An arginine on a flanking loop marks one end of this binding site, which otherwise consists largely of a strand and the greasy helices around it. The target is a bacterial NAD(P)-dependent dehydrogenase of the short-subunit alcohol dehydrogenase family, and the binder is a 66-residue miniprotein. All structures and binding effects here come from computation, not experiment.

Target sequence: MRELDLRESGAVEDLVGSFESLDVLVNAAGIIRRGDEHRPEVFREVVEVNLTGAMRAAEAAYGLLADGGGCIVNVASMLSYFGGPLVPAYSASKGGIVQLTKSLAVAWAANGIRVNAVAPGWIATDLTAALQADPVASGRILGRTPMARWGTPSEVAAAIAFLTGPDAAFITGAVLPVDGGYLSA

Starting binder: FGKEEITILIILTPEFKINQEIIKEFIKTMRRRMADAAVGGEKFLHVKIKNGDEIIILNYRILPSR

Folding the sequences together gives this model.
Amino acid sequence: MRELDLRESGAVEDLVGSFESLDVLVNAAGIIRRGDEHRPEVFREVVEVNLTGAMRAAEAAYGLLADGGGCIVNVASMLSYFGGPLVPAYSASKGGIVQLTKSLAVAWAANGIRVNAVAPGWIATDLTAALQADPVASGRILGRTPMARWGTPSEVAAAIAFLTGPDAAFITGAVLPVDGGYLSA
Amino acid sequence: FGKEEITILIILTPEFKINQEIIKEFIKTMRRRMADAAVGGEKFLHVKIKNGDEIIILNYRILPSR
């Protein structure tokens, strides 16, 4: 692991500027400040990382992606579509990711750049282990999930890999739920 | 593909662990899919930015083109 001192605005731009080519950008950065996001300064911080940061990375990568006919995959959320009472900033930022995905897809199609997103549902991770083990919380989650199970990180990863590959050549502006039907019910 | 190299840039934050696990699996998936095509090998770079973001770069050399 190599550490670079990128303390300033423009650090991602400088790193990307050193590349000769780029084929895929995956915007997977995110923060969540559950319970604190009603404070305007916290709201601004969350939006800055989750939404403005994704735009900054996309802008930095544009020239290289346009040159090679590359693509972007953003990571959205179920909270792109639903609100969470403790997470107004996270929800707003992930709703913004959906619209950013569509806007850049339309704007950059003529330059050969595809822009899509995945929207993960309830995914079995170490972070969600306590919820998985809690029969009440798990029962509520599975009761709202038509496929009646947790998804896996590998199932989301497969969707990302599909969107970056040649089989997705006519797919741009799409937000692909990987959610066991959660958004459809 | 058709290119001599495939370069993938991933931007994530360490505190958002669900994305960390998804990206770990994505890297495994890309390694499997690129195993036969990337005869020239894989370069992997993982950079930590002081603002807390992490950057992963995967580069696959597709060799030889005939």

The binder's first strand pairs with the target backbone from Asp23 to Ala29, its next loop reaches the target's Arg33, and its helix lies against the target's Pro153 to Ala161. Every edit is made to the current lead, initially the starting binder.

## Trial 1: Positions 12, 17 and 49

Problem: Binder Leu12 rests on target Ala28, Lys17 grazes target Leu127, and Ile49 contacts target Leu6. What do L12A, K17E and I49L do together?

Solution: Predicted binding is about unchanged, so the current lead stays. All three new side chains only brush the target, suggesting that the old contacts contribute little.

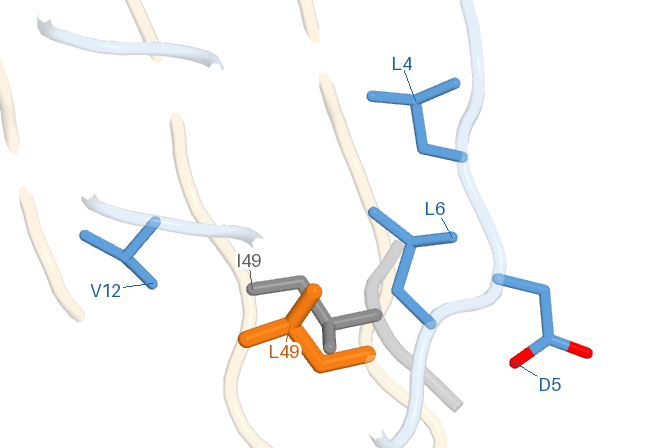
I49L near target Leu6 and Val12, with the old side chain gray, the new one orange and target residues blue. These views use one predicted model apiece and draw its polar contacts as dashes; the description keeps to bonds found in a majority of the models.

## Trial 2: Positions 11, 47 and 57

Problem: Binder Ile11 touches target Leu25, Val47 touches target Leu4, and Ile57 touches target Leu15 and Phe19. How do I11V, V47Y and I57L fare?

Solution: The variant is predicted to bind about as tightly and is not kept. Val11 loses Leu25 but retains its backbone hydrogen bonds. Tyr47 picks up the Leu15 contact that Leu57 drops, so the changes may offset each other.

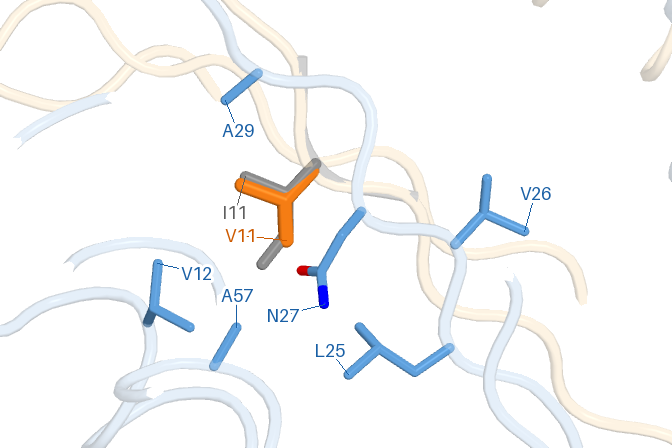
I11V beside target Leu25, Val26 and Ala29.

## Trial 3: Positions 3, 25 and 50

Problem: Binder Lys3 forms a salt bridge with target Asp23 and a hydrogen bond to the target's Gly68 backbone. Binder Glu25 lies on target Pro153 and Ser154, and Lys50 on target Arg7. What follows from K3D, E25K and K50R?

Solution: The design is predicted to bind more weakly and is dropped. Asp3 holds no steady contact, while Lys25 keeps the same neighbours. Arg50 pairs with target Asp5 but sits near the like-charged Arg7. Losing the Asp23 salt bridge is a plausible cause, though it is not isolated.

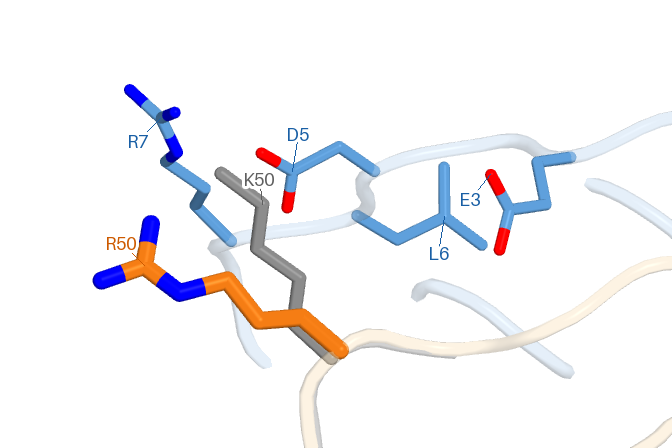
K50R beside target Asp5 and Arg7.

## Trial 4: Position 7

Problem: Binder Thr7 sits against target Leu22 and pairs through its backbone with target Asp23 and Val24. What does T7L do?

Solution: This edit is predicted to weaken binding and is discarded. Leu7 keeps the pairing and adds target Phe19, so the contacts do not explain the loss. A small polar side chain may suit this end of the strand better.

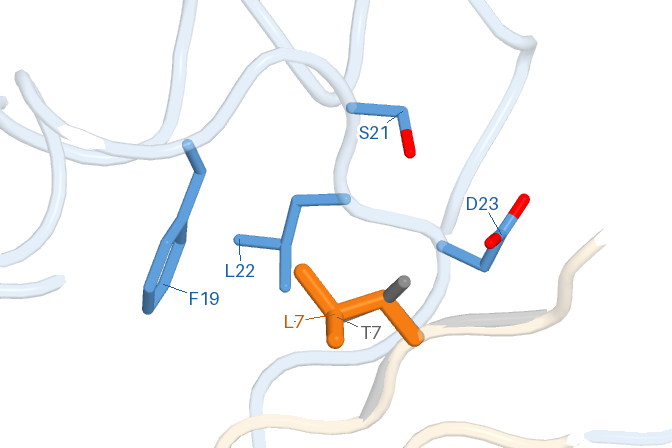
T7L among target Phe19, Ser21, Leu22 and Asp23.

## Trial 5: Position 21

Problem: Binder Glu21, in the helix, touches target Thr125 and Pro153 and hydrogen-bonds to the backbone of the like-charged target Asp126. Does E21M matter?

Solution: Predicted binding hardly moves, and the current lead stands. Met21 still touches Thr125 and Pro153. Relief of the repulsion may cancel the loss of the hydrogen bond.

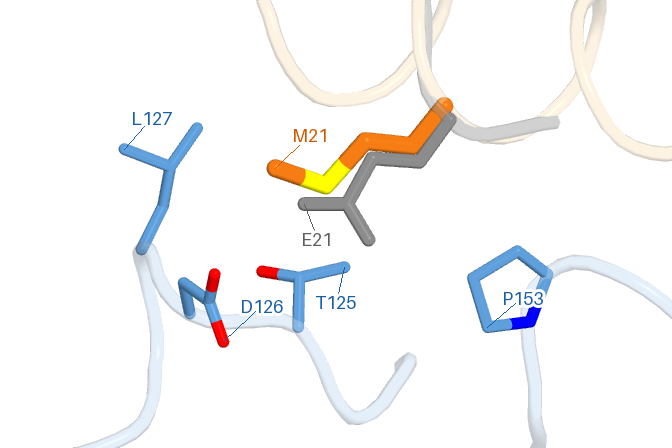
E21M beside target Thr125, Asp126 and Pro153.

## Trial 6: Position 18

Problem: Binder Ile18, also in the helix, leans on target Ile123 and Thr125. What is the effect of I18V?

Solution: The variant is predicted to bind about equally and is not adopted. The shorter valine reaches only Thr125, so the Ile123 contact seems dispensable.

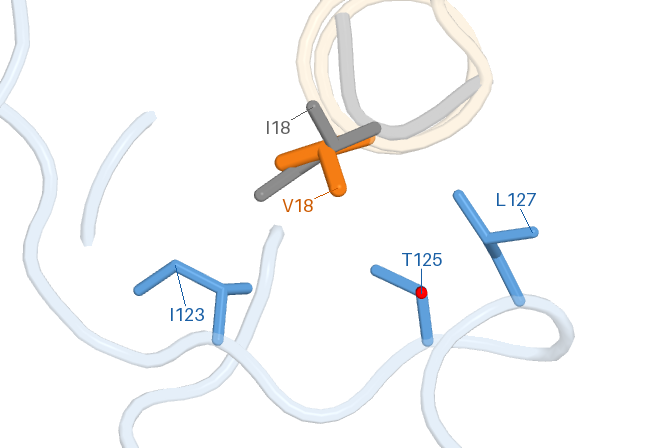
I18V near target Ile123 and Thr125.

## Trial 7: Position 10

Problem: Binder Ile10, midway along the first strand, packs against target Val26. How does I10F fare?

Solution: It is predicted to bind far more tightly and becomes the current lead. Phe10 still contacts Val26, but the binder shifts. Binder Phe1 gains target Thr164 and Gly165, and binder Lys48 gains target Phe19, while some packing on the target's strand and Ala28 is lost. The broad ring probably seats the whole binder more favourably.

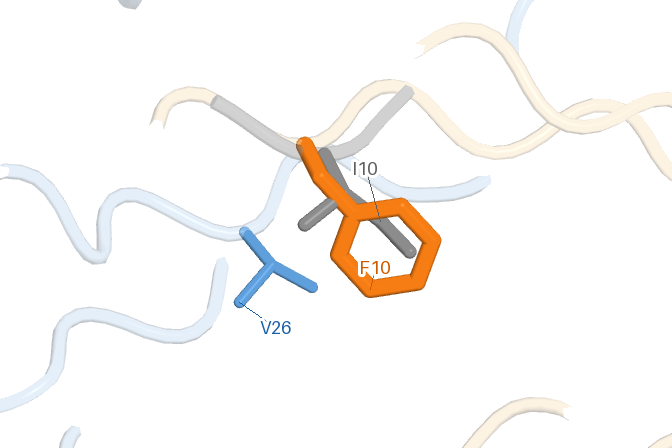
I10F against target Val26.

## Trial 8: Position 1

Problem: Binder Phe1 lies across the target loop of Thr164, Gly165 and Pro166. What does F1Y change?

Solution: The tyrosine variant is predicted to bind more weakly, so Phe1 stays. Tyr1 hydrogen-bonds to the target's Ala161 backbone but loses Thr164. That bond may not repay the cost of taking a hydroxyl out of water.

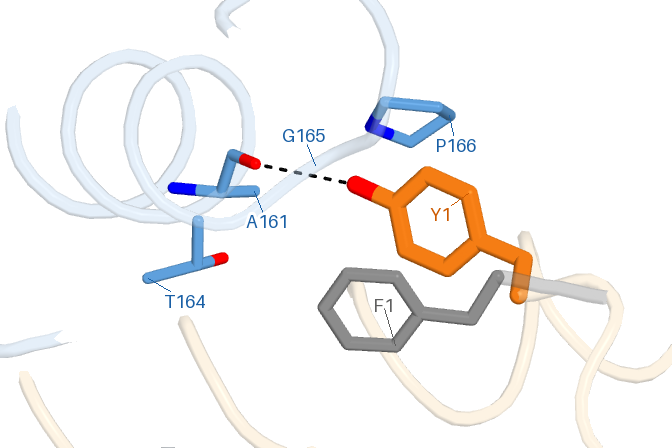
F1Y near target Ala161, Thr164, Gly165 and Pro166.

## Trial 9: Position 57

Problem: In the current lead, binder Ile57 on the third strand only skims target Leu4, Asp5 and Leu6. What happens with I57K?

Solution: No real change in binding is predicted, and the edit is left behind. Lys57 makes no lasting contact, as fits a peripheral position.

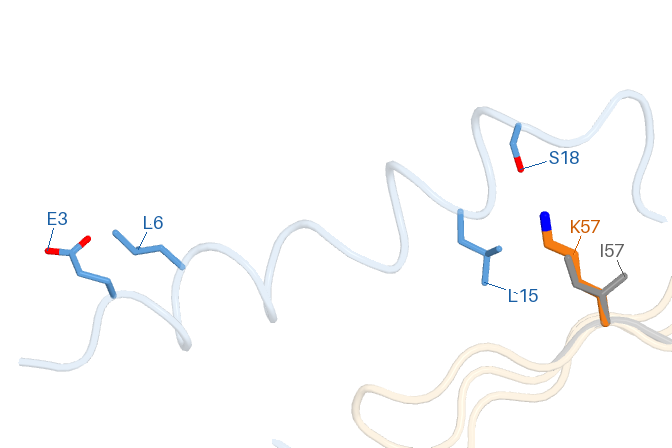
I57K with target Glu3, Leu6, Leu15 and Ser18.

## Trial 10: Positions 9, 11 and 15

Problem: Binder Leu9 nestles among target Phe19, Leu22 and Leu25, and Ile11 touches target Ala57. Binder Glu15 contacts target Ile31 and forms a salt bridge with target Arg33. What do L9E, I11R and E15K bring?

Solution: Together they are predicted to bind more weakly and are set aside. Backbone pairing survives, and Arg11 hydrogen-bonds to the target's Val49 backbone. However, Glu9 loses Phe19 and Leu22, and Lys15 has no steady partner. Charge in a greasy patch and the broken salt bridge could both contribute.

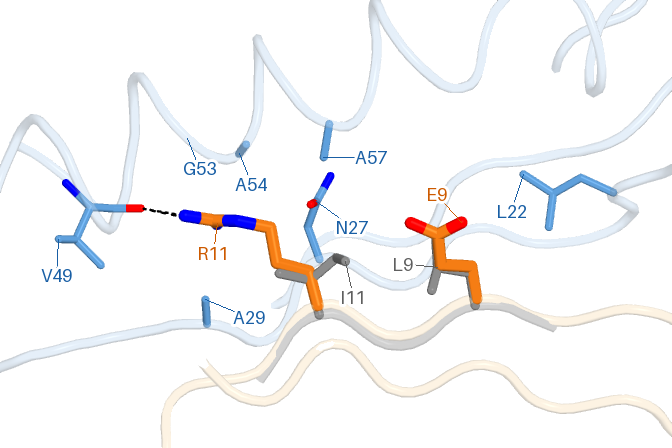
I11R and L9E among target Leu22, Ala29, Val49 and Gly53.

## Trial 11: Positions 8, 10 and 11

Problem: Binder Ile8, Phe10 and Ile11 touch target Val24, Val26 and Ala57, respectively. How do I8V, F10I and I11L fare?

Solution: This set is predicted to bind far more weakly, and the current lead holds. Val8 and Ile10 keep their partners, and Leu11 trades Ala57 for target Leu25. The binder shifts, losing the Thr164 and Phe19 contacts gained in trial 7. That points to the missing Phe10, although the other edits may share the blame.

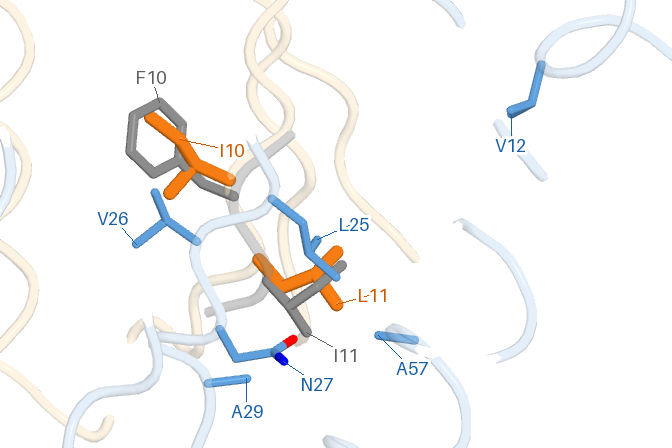
I11L and F10I along target Leu25, Val26 and Ala29.

## Trial 12: Positions 22, 56 and 59

Problem: Binder Ile22 fits against target Pro153 and Val156, Ile56 touches target Asp5, and Asn59 grazes target Arg2 and Glu3. What comes of I22F, I56K and N59I?

Solution: The variant is predicted to bind far more weakly and is dropped. No reliable bound arrangement emerges, so there are no new contacts to interpret. A ring at position 22 might crowd the target helix, but that is a guess.

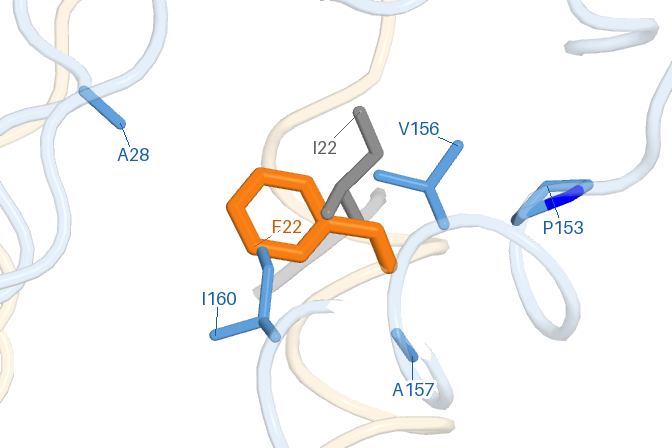
I22F near target Pro153, Val156, Ala157 and Ile160.

## Trial 13: Positions 1, 12 and 58

Problem: Binder Phe1 covers target Thr164 to Pro166, Leu12 rests on target Ala28, and Leu58 brushes target Glu3. What do F1L, L12K and L58V do?

Solution: Binding is predicted to be far weaker, so none is kept. The binder cannot be placed with confidence. Losing the ring at position 1 or putting a charge beside Ala28 could be responsible.

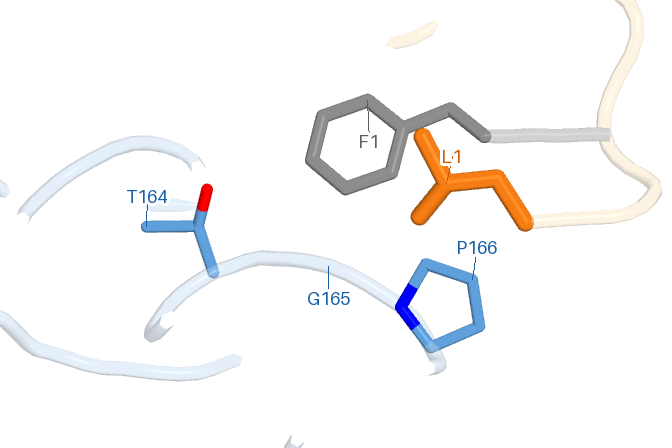
F1L beside target Thr164, Gly165 and Pro166.

## Trial 14: Positions 16, 26 and 55

Problem: Binder Phe16 touches target Gly30 and Tyr90, Phe26 lies on target Ala157, Ile160 and Ala161, and Ile55 meets target Glu8 and Leu15. How do F16H, F26M and I55L fare?

Solution: The combination is predicted to bind far more weakly and is discarded. His16 hydrogen-bonds to Tyr90, Met26 loses Ala157, and Leu55 loses Glu8. Thinner hydrophobic packing may matter, but these modest changes do not clearly explain so large a drop.

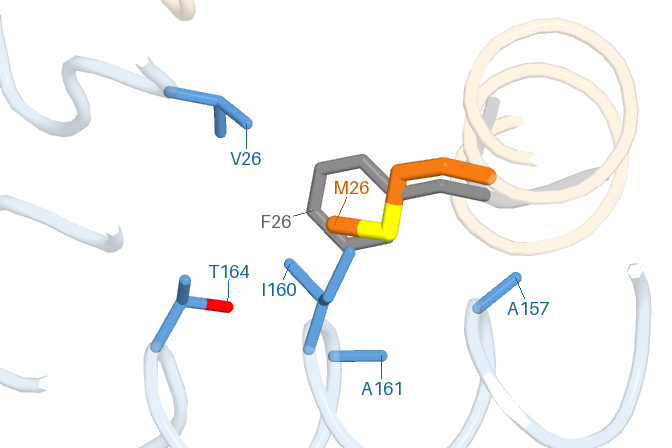
F26M against target Ala157, Ile160 and Ala161.

## Trial 15: Positions 7, 16 and 23

Problem: Binder Thr7 contacts target Leu22, Phe16 contacts target Gly30 and Tyr90, and Ile23 grazes target Val26. What follows from T7N, F16M and I23T?

Solution: The design is predicted to bind more tightly, and all three edits enter the current lead. Asn7 keeps the backbone pairing, reaches target Phe19 and hydrogen-bonds to target Ser21. Met16 exchanges Tyr90 for target Ile32, and Thr23 has no steady contact. Binder Lys48 also gains a hydrogen bond to the target's Ser18 backbone. The new polar bonds may help, but no single edit can take the credit.

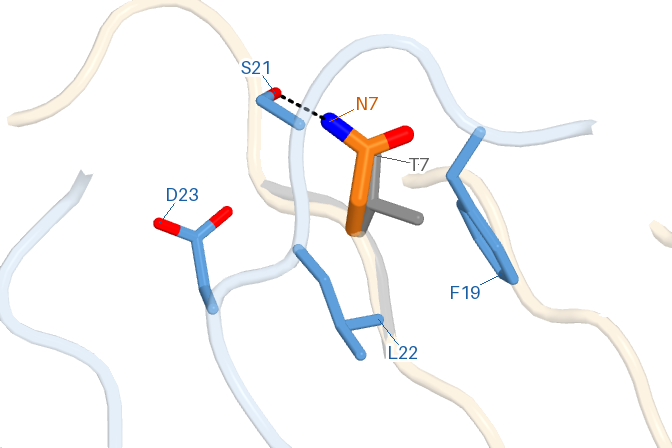
T7N among target Phe19, Ser21, Leu22 and Asp23.

## Trial 16: Positions 5, 10 and 15

Problem: Binder Glu5 skims target Asp23, and Phe10 sits on target Val26. Binder Glu15 engages target Ile31, the Ile32 backbone and Arg33. What do E5M, F10R and E15S do?

Solution: They are predicted to weaken binding greatly and are not kept. The binding position becomes uncertain. Arginine probably suits the nonpolar Val26 poorly, and serine cannot form the salt bridge to Arg33.

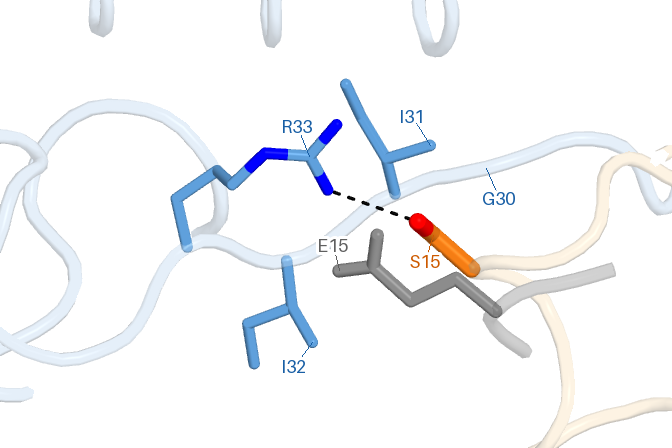
E15S near target Ile31, Ile32 and Arg33.

## Trial 17: Positions 7, 13 and 16

Problem: Binder Asn7 hydrogen-bonds to target Ser21, Thr13 bonds to the target's Gly30 backbone, and Met16 lies on target Gly30 and Ile32. How do N7T, T13L and M16T fare?

Solution: This variant is predicted to bind more weakly, leaving the current lead in place. Thr7 loses the Ser21 bond and the contact with target Phe19. Leu13 touches target Leu6 and Ala29 but gives up the Gly30 bond, while Thr16 makes its own bond to Gly30 and loses Ile32. These losses probably outweigh the replacements.

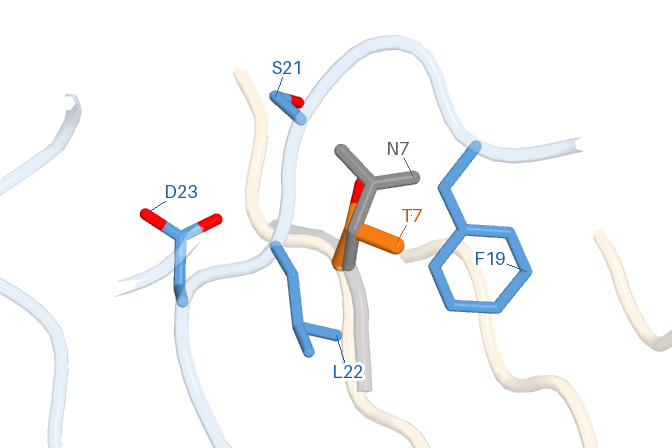
N7T beside target Phe19, Ser21, Leu22 and Asp23.

## What this target wants

The best design is the one from trial 15, carrying T7N, I10F, F16M and I23T. It is predicted to bind far more tightly than the start, with a confidently modelled interface.

Final binder: FGKEEINILFILTPEMKINQEITKEFIKTMRRRMADAAVGGEKFLHVKIKNGDEIIILNYRILPSR

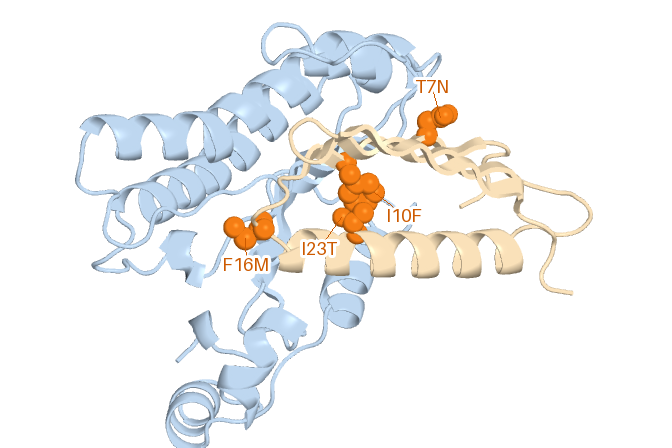
The whole final complex, with the target pale blue, the binder pale orange and the changed side chains as orange spheres.

The predictions favor a binder strand paired with the target backbone from Asp23 to Ala29, with hydrophobic side chains at binder positions 8 to 12. The clearest preference is for phenylalanine at binder position 10, against target Val26. At position 1, phenylalanine is favored over tyrosine beside target Thr164 and Gly165.

Evidence from combined edits is less certain. It favors polar binder residues at the ends of the strand: Lys3 for target Asp23, Asn7 for target Ser21, Thr13 for target Gly30 and Glu15 for target Arg33. It also supports keeping binder Met16 on target Ile32, and binder Ile22 and Phe26 on the target helix from Pro153 to Ala161. Binder positions 18, 21 and 57 tolerate the substitutions tried.

The predictions argue against leucine at position 7 and, more tentatively, against charges along the hydrophobic stretch of the strand or removal of either flanking salt bridge.